# Fitting a minibinder to outer arm dynein light chain 1

The binder covers a patch of strands and loops where lysines and arginines mix with small polar side chains and a few hydrophobic ones. This surface belongs to outer arm dynein light chain 1 from Trifolieae.

Target sequence: MSNIIGDLREKAKVRVTGTVTGGTDGSSRVQWYKSYLSTLDENNLAALSTSTAVAKAFRIPPGAIGCYIVAKFTPMSPDGRSGEPTFVISDRTIECREG

Starting minibinder, 82 residues: SRELDRIARNYKYVVYVNNDEKELDDVEYYLQVRGAIVTAVDAKRVPGYKPGKKPSRIIMPLKQQKDQLAAAEEIAAALAAQ

In silico complex, binder last:
């Protein structure tokens, strides 16, 4: 199962945890989005990043403040087979960084 | 810097290539703060890369999003042309 870990705050780094074997060598991919909705709706996602290796942490930009963030995790086995993408949405909106 | 600000003002999508991991991360975020979608590419993984030469810093501003493989291929072609 994929989960978003890290502070849900501007400039903080977040990442997706993957416990499947395919996620250990950086083969799996993650892409980050923002959503104005508290529920997952693929039609309401705006990309914040390109697709990257799962090990690459994502630093939340200010454009995400007030939005939920969504991670699209695509598992990849070492032999190049991809699994079904999964989406996980944060449980609250991104806060601004305190002064 | 001034170059990065100009790029972020004019282009939504940017491919940034650097062989320094910390600078790669810092520049990626700098551009993301300014609204860009950044494809950050480690220069050491670009076909045709030759270590020990001048710093490998390439910025390729794009009007349309490209995946990392397409960006690496374009950068490899640019490096080979040098």
């Amino acid at each position: 199962m994929s989960n978003i870990i890290g502070d849900l705050r501007e400039k903080a780094k977040v990442r997706v945890t993957g416990t499947v074997t395919g996620g250990t060598d950086g083969s799996s991919r993650v892409q980050w989005y923002k959503s104005y909705l508290s529920t997952l709706d693929e039609n309401n996602l705006a990309a914040l990043s390109t697709s990257t290796a799962v090990a690459k942490a994502f630093r939340i930009p200010p454009g995400a403040i007030g939005c939920y963030i969504v991670a699209k995790f695509t598992p990849m086995s070492p032999d190049g087979r991809s699994g079904e993408p999964t989406f996980v949405i944060s449980d609250r909106t991104i806060e601004c960084r305190e002064g | 810097s001034r170059e990065l600000d100009r790029i972020a003002r004019n282009y939504k999508y940017v491919v940034y290539v650097n062989n320094d991991e910390k600078e790669l991360d810092d520049v990626e975020y700098y551009l993301q703060v300014r609204g860009a979608i950044v494809t950050a590419v480690d220069a050491k993984r670009v076909p045709g890369y030759k270590p020990g030469k001048k710093p490998s810093r390439i910025i390729m501003p794009l009007k349309q999003q490209k995946d990392q493989l397409a960006a690496a291929e374009e950068i490899a072609a640019a490096l080979a042309a040098q």

Every structure and every change in binding described here comes from computation, with nothing measured in a laboratory.

At the start, the binder's helix 2 forms salt bridges with target Lys56 and Arg59 and leans on Pro61 and Pro62. Its strand 2 lies beside target Ala47 to Ser49, and its helix 3 reaches target Arg29. Each trial mutates the current lead, the best design so far, and is judged against it.

## Strand 2 and its neighbours

Q: Trial 1 combines A40I in strand 2 with R45S in a loop. Neither Ala40 nor Arg45 of the binder keeps steady contact with the target. Does changing them matter?

A: The pair is predicted to be damaging, and the starting design stays. The variant cannot be placed reliably on the target, and the original contacts do not explain why.

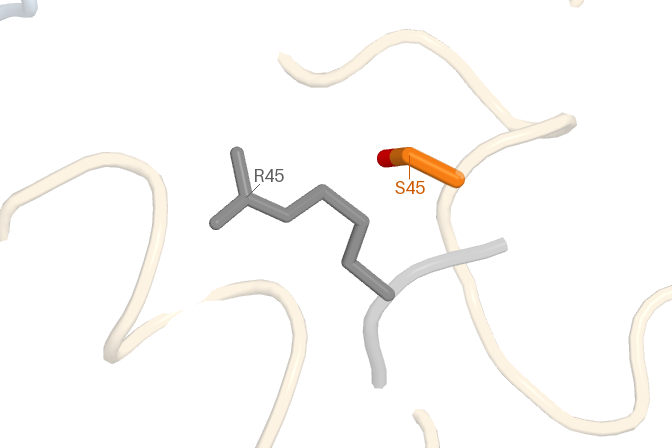
R45S is shown with the old side chain gray and the new one orange; target residues, blue in close-ups, are too distant to appear here. These views use one predicted model apiece and draw its polar contacts as dashes; the description keeps to bonds found in a majority of the models.

Q: Trial 2 makes Y29V and I37R. Binder Tyr29 rests against target Lys11, Arg59, Ile60 and Pro61 and hydrogen bonds to the Ile60 backbone, while binder Ile37 covers target Ala47, Leu48 and Ser49. How do valine and arginine fare?

A: Together they are predicted to be damaging, with no dependable binding pose, and are dropped. Losing the broad ring or putting a charge beside nonpolar residues could be responsible.

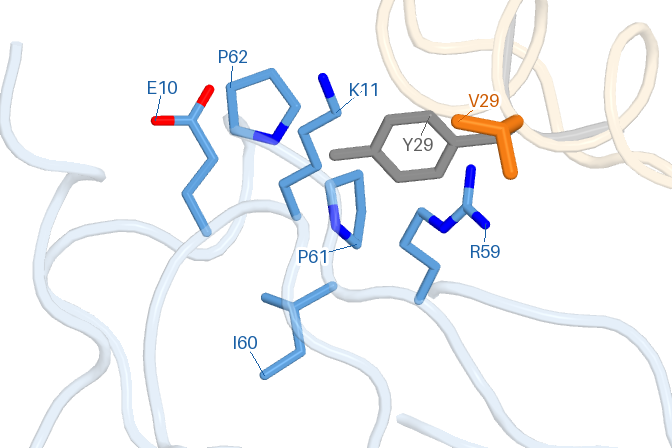
Y29V is overlaid on the earlier pose, near target Lys11, Arg59, Ile60 and Pro61.

Q: Trial 3 introduces E28I and T39A. Binder Glu28 forms a salt bridge with target Lys56, and binder Thr39 grazes target Thr50. What happens when both become nonpolar?

A: The change is predicted to be damaging, so the starting design remains the current lead. Its variant has an uncertain placement, perhaps because isoleucine cannot pair with the lysine's charge.

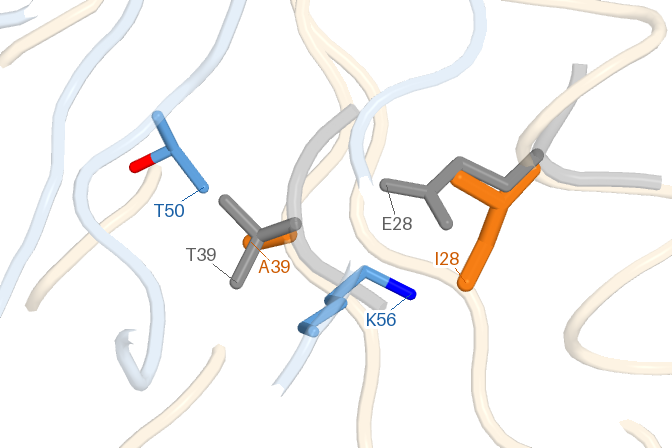
T39A and E28I are superimposed on the earlier pose beside target Thr50 and Lys56.

## Helix 2 and the strand pairing

Q: Trial 4 pairs Q32N in helix 2 with A76I in helix 3. Binder Gln32 only brushes target Leu48, Phe58, Arg59 and Pro61, and binder Ala76 has no lasting contact. What do a shorter amide and a larger hydrophobe do?

A: They are predicted to be strongly advantageous, and this variant becomes the current lead. Binder Asn32 hydrogen bonds to the backbone of target Leu48 and sits against Pro61, while binder Ile76 just reaches target Thr52.

The binder also shifts. Its Leu24 meets target Lys56, and both its Glu28 and its Val38 backbone gain hydrogen bonds to target Ser49. In exchange, binder Asp25 loses its salt bridge to target Arg59, and binder Tyr29 leaves target Ile60. The shorter amide may let the helix settle closer to the target's backbone, though neither mutation is tested alone.

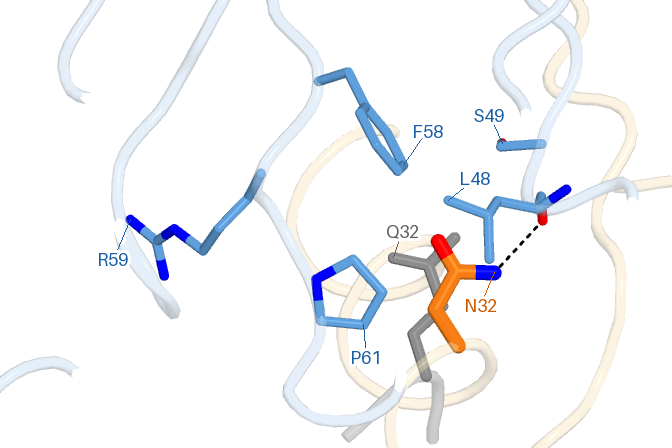
Q32N appears among target Leu48, Ser49, Phe58, Arg59 and Pro61.

Q: Trial 5 tries E28V and Y29R. Binder Glu28 now links to target Ser49 and Lys56, and binder Tyr29 lies against target Lys11 and Arg59. How does the interface respond?

A: The pair is predicted to be severely damaging and is discarded, with no reliable pose emerging. Removing an acid and adding a base probably suits this positively charged patch poorly.

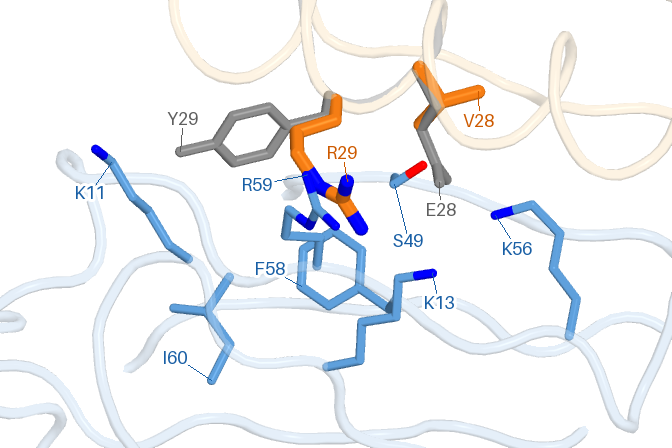
E28V and Y29R are laid over the earlier pose near target Lys11, Ser49, Lys56 and Arg59.

Q: Trial 6 makes E28D and A40I. Binder Glu28 bonds to target Ser49 and Lys56, while binder Ala40 now shares backbone hydrogen bonds with target Thr50 and Thr52. What follows from a shorter acid and a bulkier strand residue?

A: This combination is predicted to be very damaging, and the current lead stands. The new contacts are uncertain. Aspartate keeps the charge but may lack the reach to serve both partners.

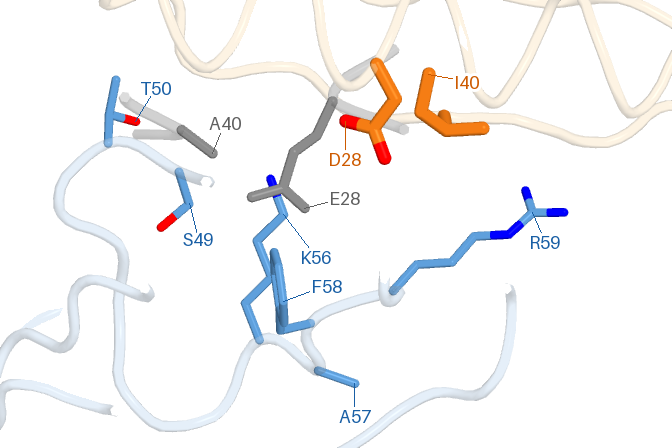
E28D and A40I are shown with target Ser49, Thr50, Lys56 and Phe58.

Q: Trial 7 combines Y29V and I76T. Binder Tyr29 leans on target Lys11 and Arg59, and binder Ile76 skims target Thr52. What is the effect of shrinking both?

A: Doing so is predicted to be highly damaging. The variant has no trustworthy pose and is set aside. A tyrosine ring can lie along the long stems of lysine and arginine, which valine probably cannot match.

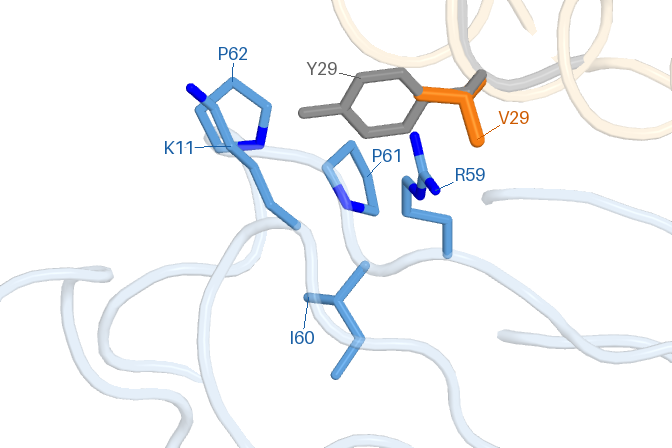
Y29V is placed on the earlier pose beside target Lys11, Arg59 and Pro61.

Q: Trial 8 joins E28D to D42K. Binder Glu28 holds target Ser49 and Lys56, and binder Asp42 has a backbone hydrogen bond with target Thr52. How does aspartate fare alongside a charge reversal?

A: The mutations are predicted to be severely damaging, and neither is kept. No clear pose is found. The shortened acid is again a suspect, although the added lysine could also be repelled by the target's basic residues.

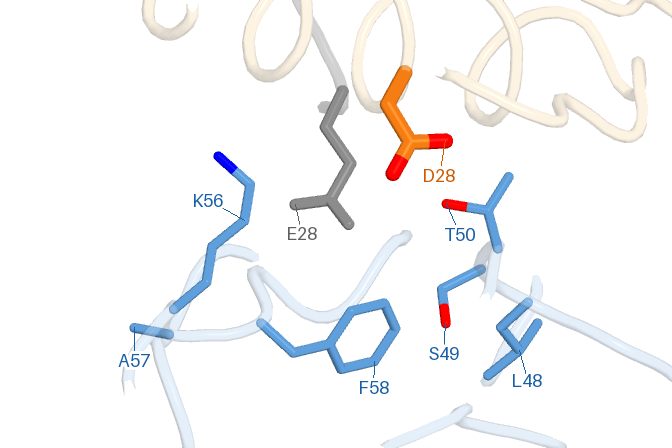
E28D is drawn with target Ser49, Lys56, Ala57 and Phe58.

Q: Trial 9 introduces E28F and V33S. Binder Glu28 has its polar links to target Ser49 and Lys56, and binder Val33 rests on target Pro62. Can the helix trade polar and nonpolar positions?

A: The trade is predicted to be very damaging and is rejected, leaving no dependable contacts to inspect. Phenylalanine cannot make the acid's bonds, and serine likely offers the proline too little nonpolar surface.

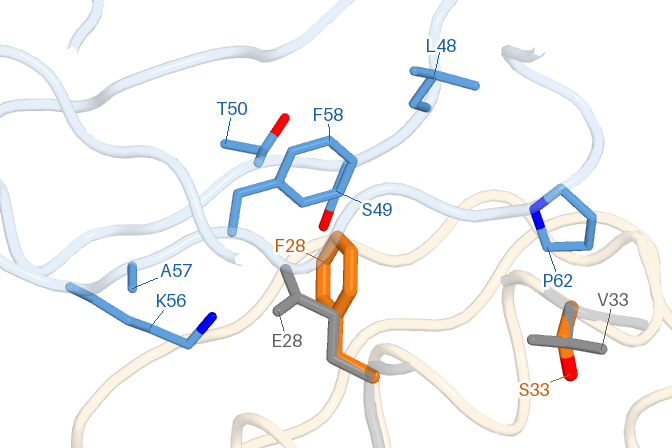
E28F and V33S are overlaid on the earlier pose with target Ser49, Lys56, Phe58 and Pro62.

Q: Trial 10 makes D25T and E28A. Binder Asp25 and Glu28 both form salt bridges with target Lys56, and the glutamate also bonds to target Ser49. What do neutral replacements do?

A: They are predicted to be strongly damaging, so the current lead is unchanged. The binder finds no convincing position, plausibly because target Lys56 loses both acidic partners.

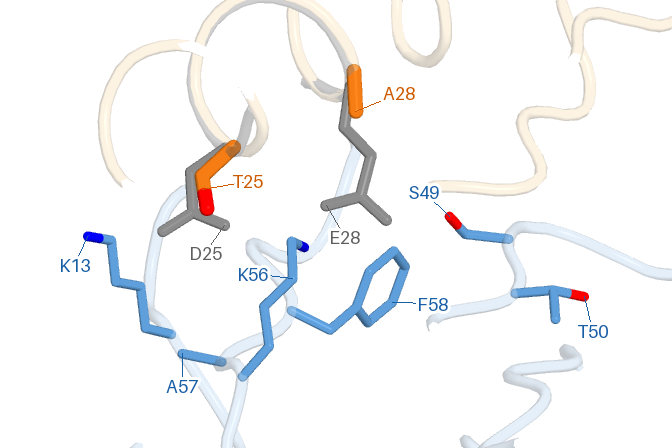
E28A and D25T are set on the earlier pose near target Lys13, Ser49 and Lys56.

## Around the target's Thr52 loop

Q: Trial 11 pairs E23N with A40I. Binder Glu23 has no steady target partner, and binder Ala40 pairs through its backbone with target Thr50 and Thr52. How does this combination compare?

A: It is predicted to be advantageous, and both mutations enter the current lead. Binder Ile40 keeps the backbone bonds and adds packing against target Ser51, while Asn23 stays out of steady contact. Elsewhere, binder Glu21 replaces Leu24 against target Lys56, binder Glu28 meets target Phe58, and binder Tyr29 meets target Pro61.

Isoleucine favors strands and may firm up the pairing. Yet A40I is also present in trials 1 and 6, so any benefit appears to depend on the surrounding sequence.

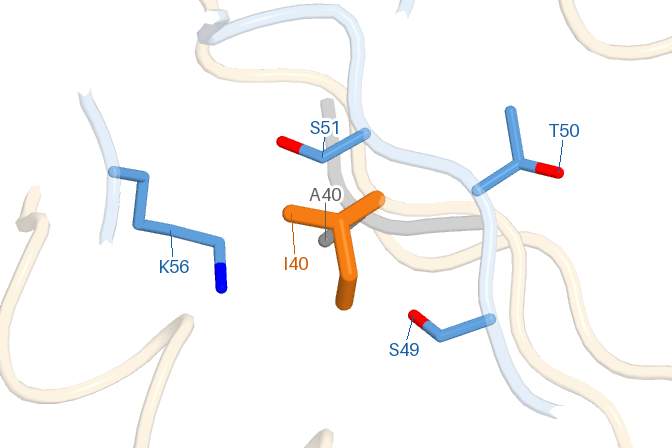
A40I is shown beside target Ser49, Thr50, Ser51 and Lys56.

Q: Trial 12 combines R45S and A71I. Binder Arg45 now lies against the target's Ala53 and its Asp25, forming a salt bridge with the latter. Binder Ala71 has no lasting contact. What comes of replacing them?

A: The pair is predicted to be advantageous and is carried forward. Binder Ser45 only brushes target Gly26 and Thr52, Ile71 makes no steady contact, and binder Tyr29 leaves target Pro61. These contacts do not explain the gain, which comes despite a lost salt bridge. With trial 1 in mind, serine cannot be assumed to help in every setting.

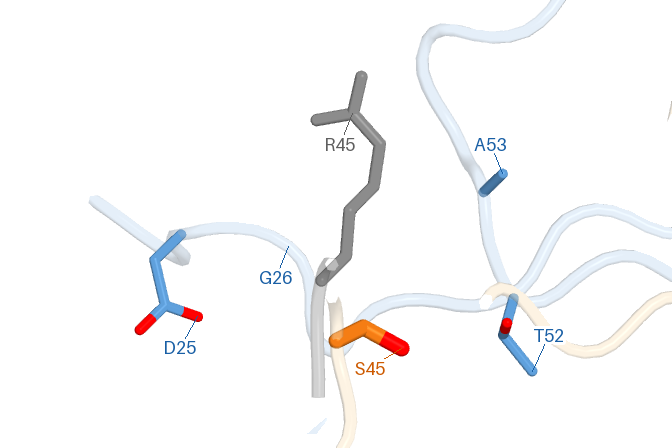
R45S appears with target Asp25, Gly26, Thr52 and Ala53.

Q: Trial 13 tries D42Y and A72L. Binder Asp42 has a backbone hydrogen bond with target Thr52 and rests on Ala53, while binder Ala72 grazes target Thr52. How are larger side chains received here?

A: They are predicted to be highly damaging and are not retained. The pose is unresolved, but crowding around the target's loop is one possible cause.

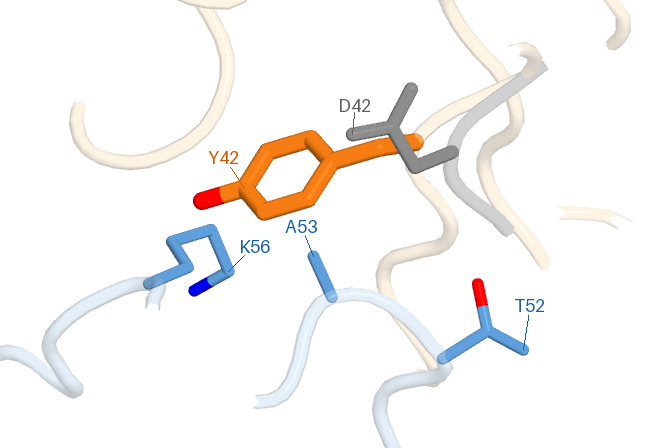
D42Y is superimposed on the earlier pose by target Thr52, Ala53 and Lys56.

## The helices on either side

Q: Trial 14 makes E73Q and I76T in helix 3. Binder Glu73 forms a salt bridge with target Arg29, and binder Ile76 lightly touches that arginine and target Thr52. Can glutamine and threonine fill these places?

A: This pair is predicted to be severely damaging, gives no reliable pose and is dropped. Glutamine keeps the shape without the charge, which points to the salt bridge. However, I76T also features in trial 7 and may contribute.

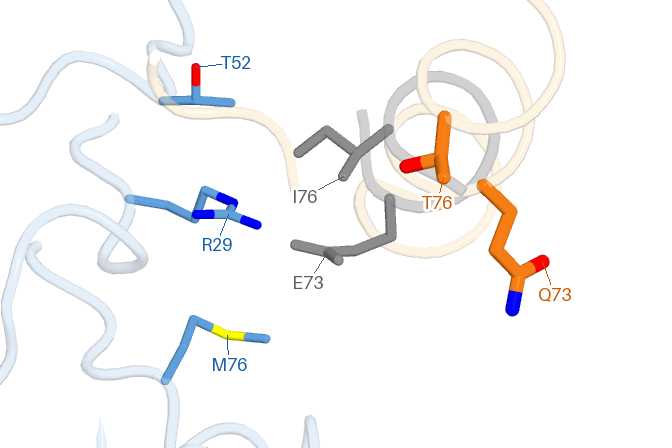
E73Q and I76T are laid over the earlier pose near target Arg29, Thr52 and Met76.

Q: Trial 15 introduces Y29K and I37V. Binder Tyr29 contacts target Lys11 and Arg59, and binder Ile37 sits on target Ala47. What do a flexible base and a trimmed hydrophobe bring?

A: The result is predicted to be very damaging, and the current lead holds. The variant's placement is uncertain. Lysine probably meets repulsion where the ring lay, and valine may fall short of the alanine.

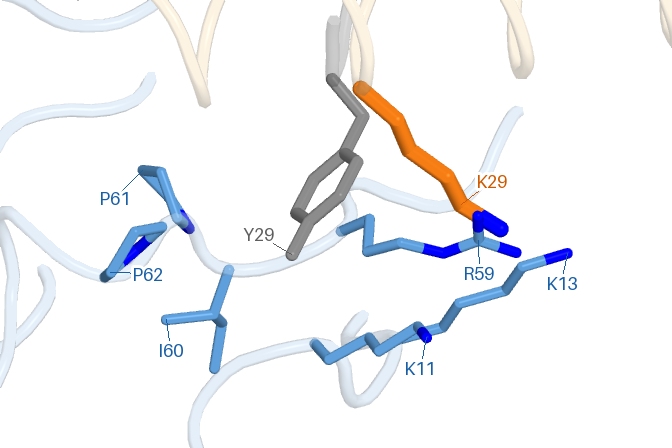
Y29K is overlaid on the earlier pose among target Lys11, Lys13 and Arg59.

Q: Trial 16 pairs E28R with S45T. Binder Glu28 bonds to target Ser49 and Lys56 and lies against Ser49 and Phe58, while binder Ser45 skims target Gly26 and Thr52. Can another long, charged side chain serve?

A: The combination is predicted to be strongly damaging and is discarded without a clear pose. A positive charge facing target Lys56 seems a likelier cause than an extra methyl group in the loop.

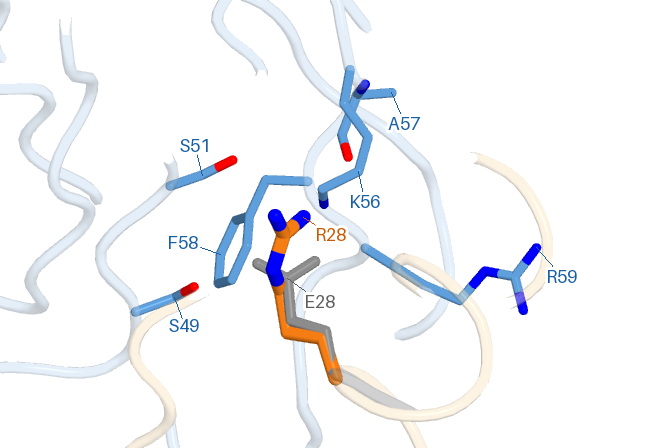
E28R is placed on the earlier pose with target Ser49, Lys56 and Phe58.

Q: Trial 17 makes E28N and Y29L. Binder Glu28 engages target Ser49, Lys56 and Phe58, and binder Tyr29 covers target Lys11 and Arg59. How do a polar amide and an aliphatic side chain compare?

A: They are predicted to be highly damaging, and neither is adopted. No dependable arrangement emerges. Asparagine lacks the acid's charge and reach, and leucine may be a poor substitute for a flat ring.

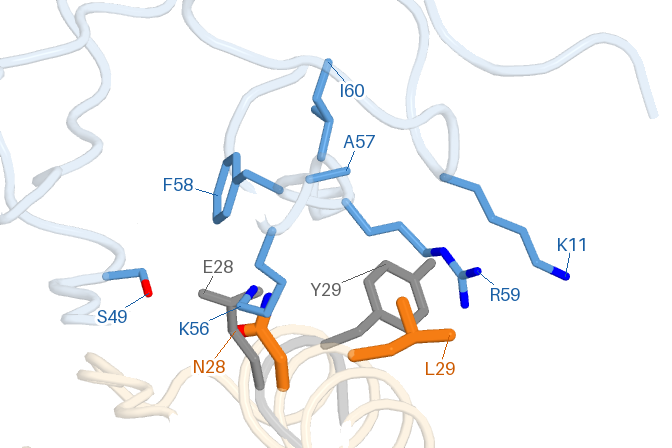
E28N and Y29L are set on the earlier pose beside target Lys11, Ser49, Lys56 and Arg59.

Q: Trial 18 combines E28G and E73Q. Binder Glu28 contacts target Ser49, Lys56 and Phe58, and binder Glu73 pairs with target Arg29. What happens when both helices change?

A: The mutations are predicted to be severely damaging, so the current lead remains. The variant cannot be positioned with confidence, probably because each helix gives up a salt bridge. Glycine may also loosen helix 2.

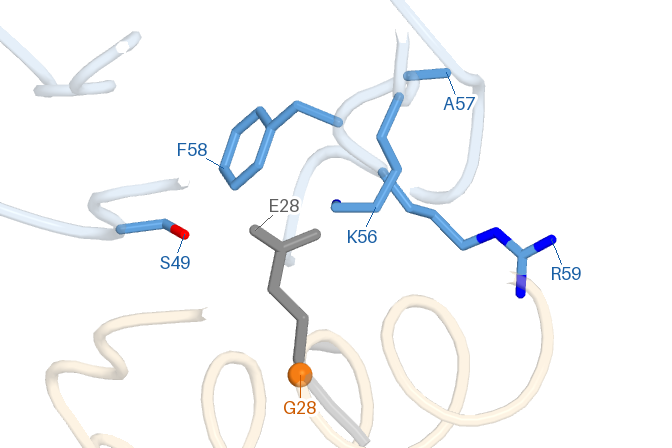
E28G is superimposed on the earlier pose near target Ser49, Lys56 and Phe58.

## The whole interface

The best design comes from trial 12 and carries E23N, Q32N, A40I, R45S, A71I and A76I. Together these are predicted to be strongly advantageous over the start, and the interface is modelled with confidence.

Final sequence: SRELDRIARNYKYVVYVNNDEKNLDDVEYYLNVRGAIVTIVDAKSVPGYKPGKKPSRIIMPLKQQKDQLAIAEEIIAALAAQ

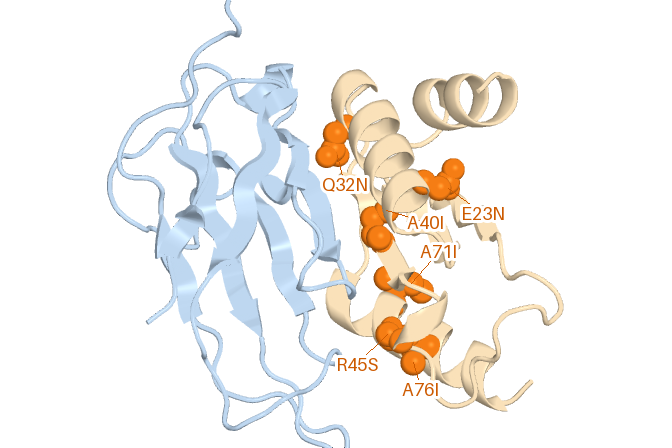
The final complex shows the target in pale blue and the binder in pale orange, with side chains that differ from the start as orange spheres.

The predictions favor a binder that pairs a strand with target Leu48, Thr50 and Thr52 and flanks it with acidic helices. Binder Val38, Ile40 and Asp42 supply the backbone bonding, while the branched side chains of Ile37, Thr39 and Ile40 cover target Ala47, Thr50 and Ser51.

On helix 2, they favor a full-length glutamate at 28 for target Ser49 and Lys56, supported by binder Asp25 facing target Lys13 and Lys56. Position 29 suits tyrosine against target Lys11 and Arg59, position 32 a short amide for the target's Leu48 backbone, and position 33 a small hydrophobe on target Pro62. On helix 3, binder Glu73 pairs with target Arg29, and binder Leu69 rests against target Arg29, Gln31 and Thr74.

Because the mutations come in pairs, these individual preferences are inferences. The predictions argue most consistently against replacing binder Glu28, even with aspartate, or Tyr29. They also disfavor neutralizing the interface acids, pointing positive charges at the target's basic patch, and adding bulk at binder positions 42 and 72 together.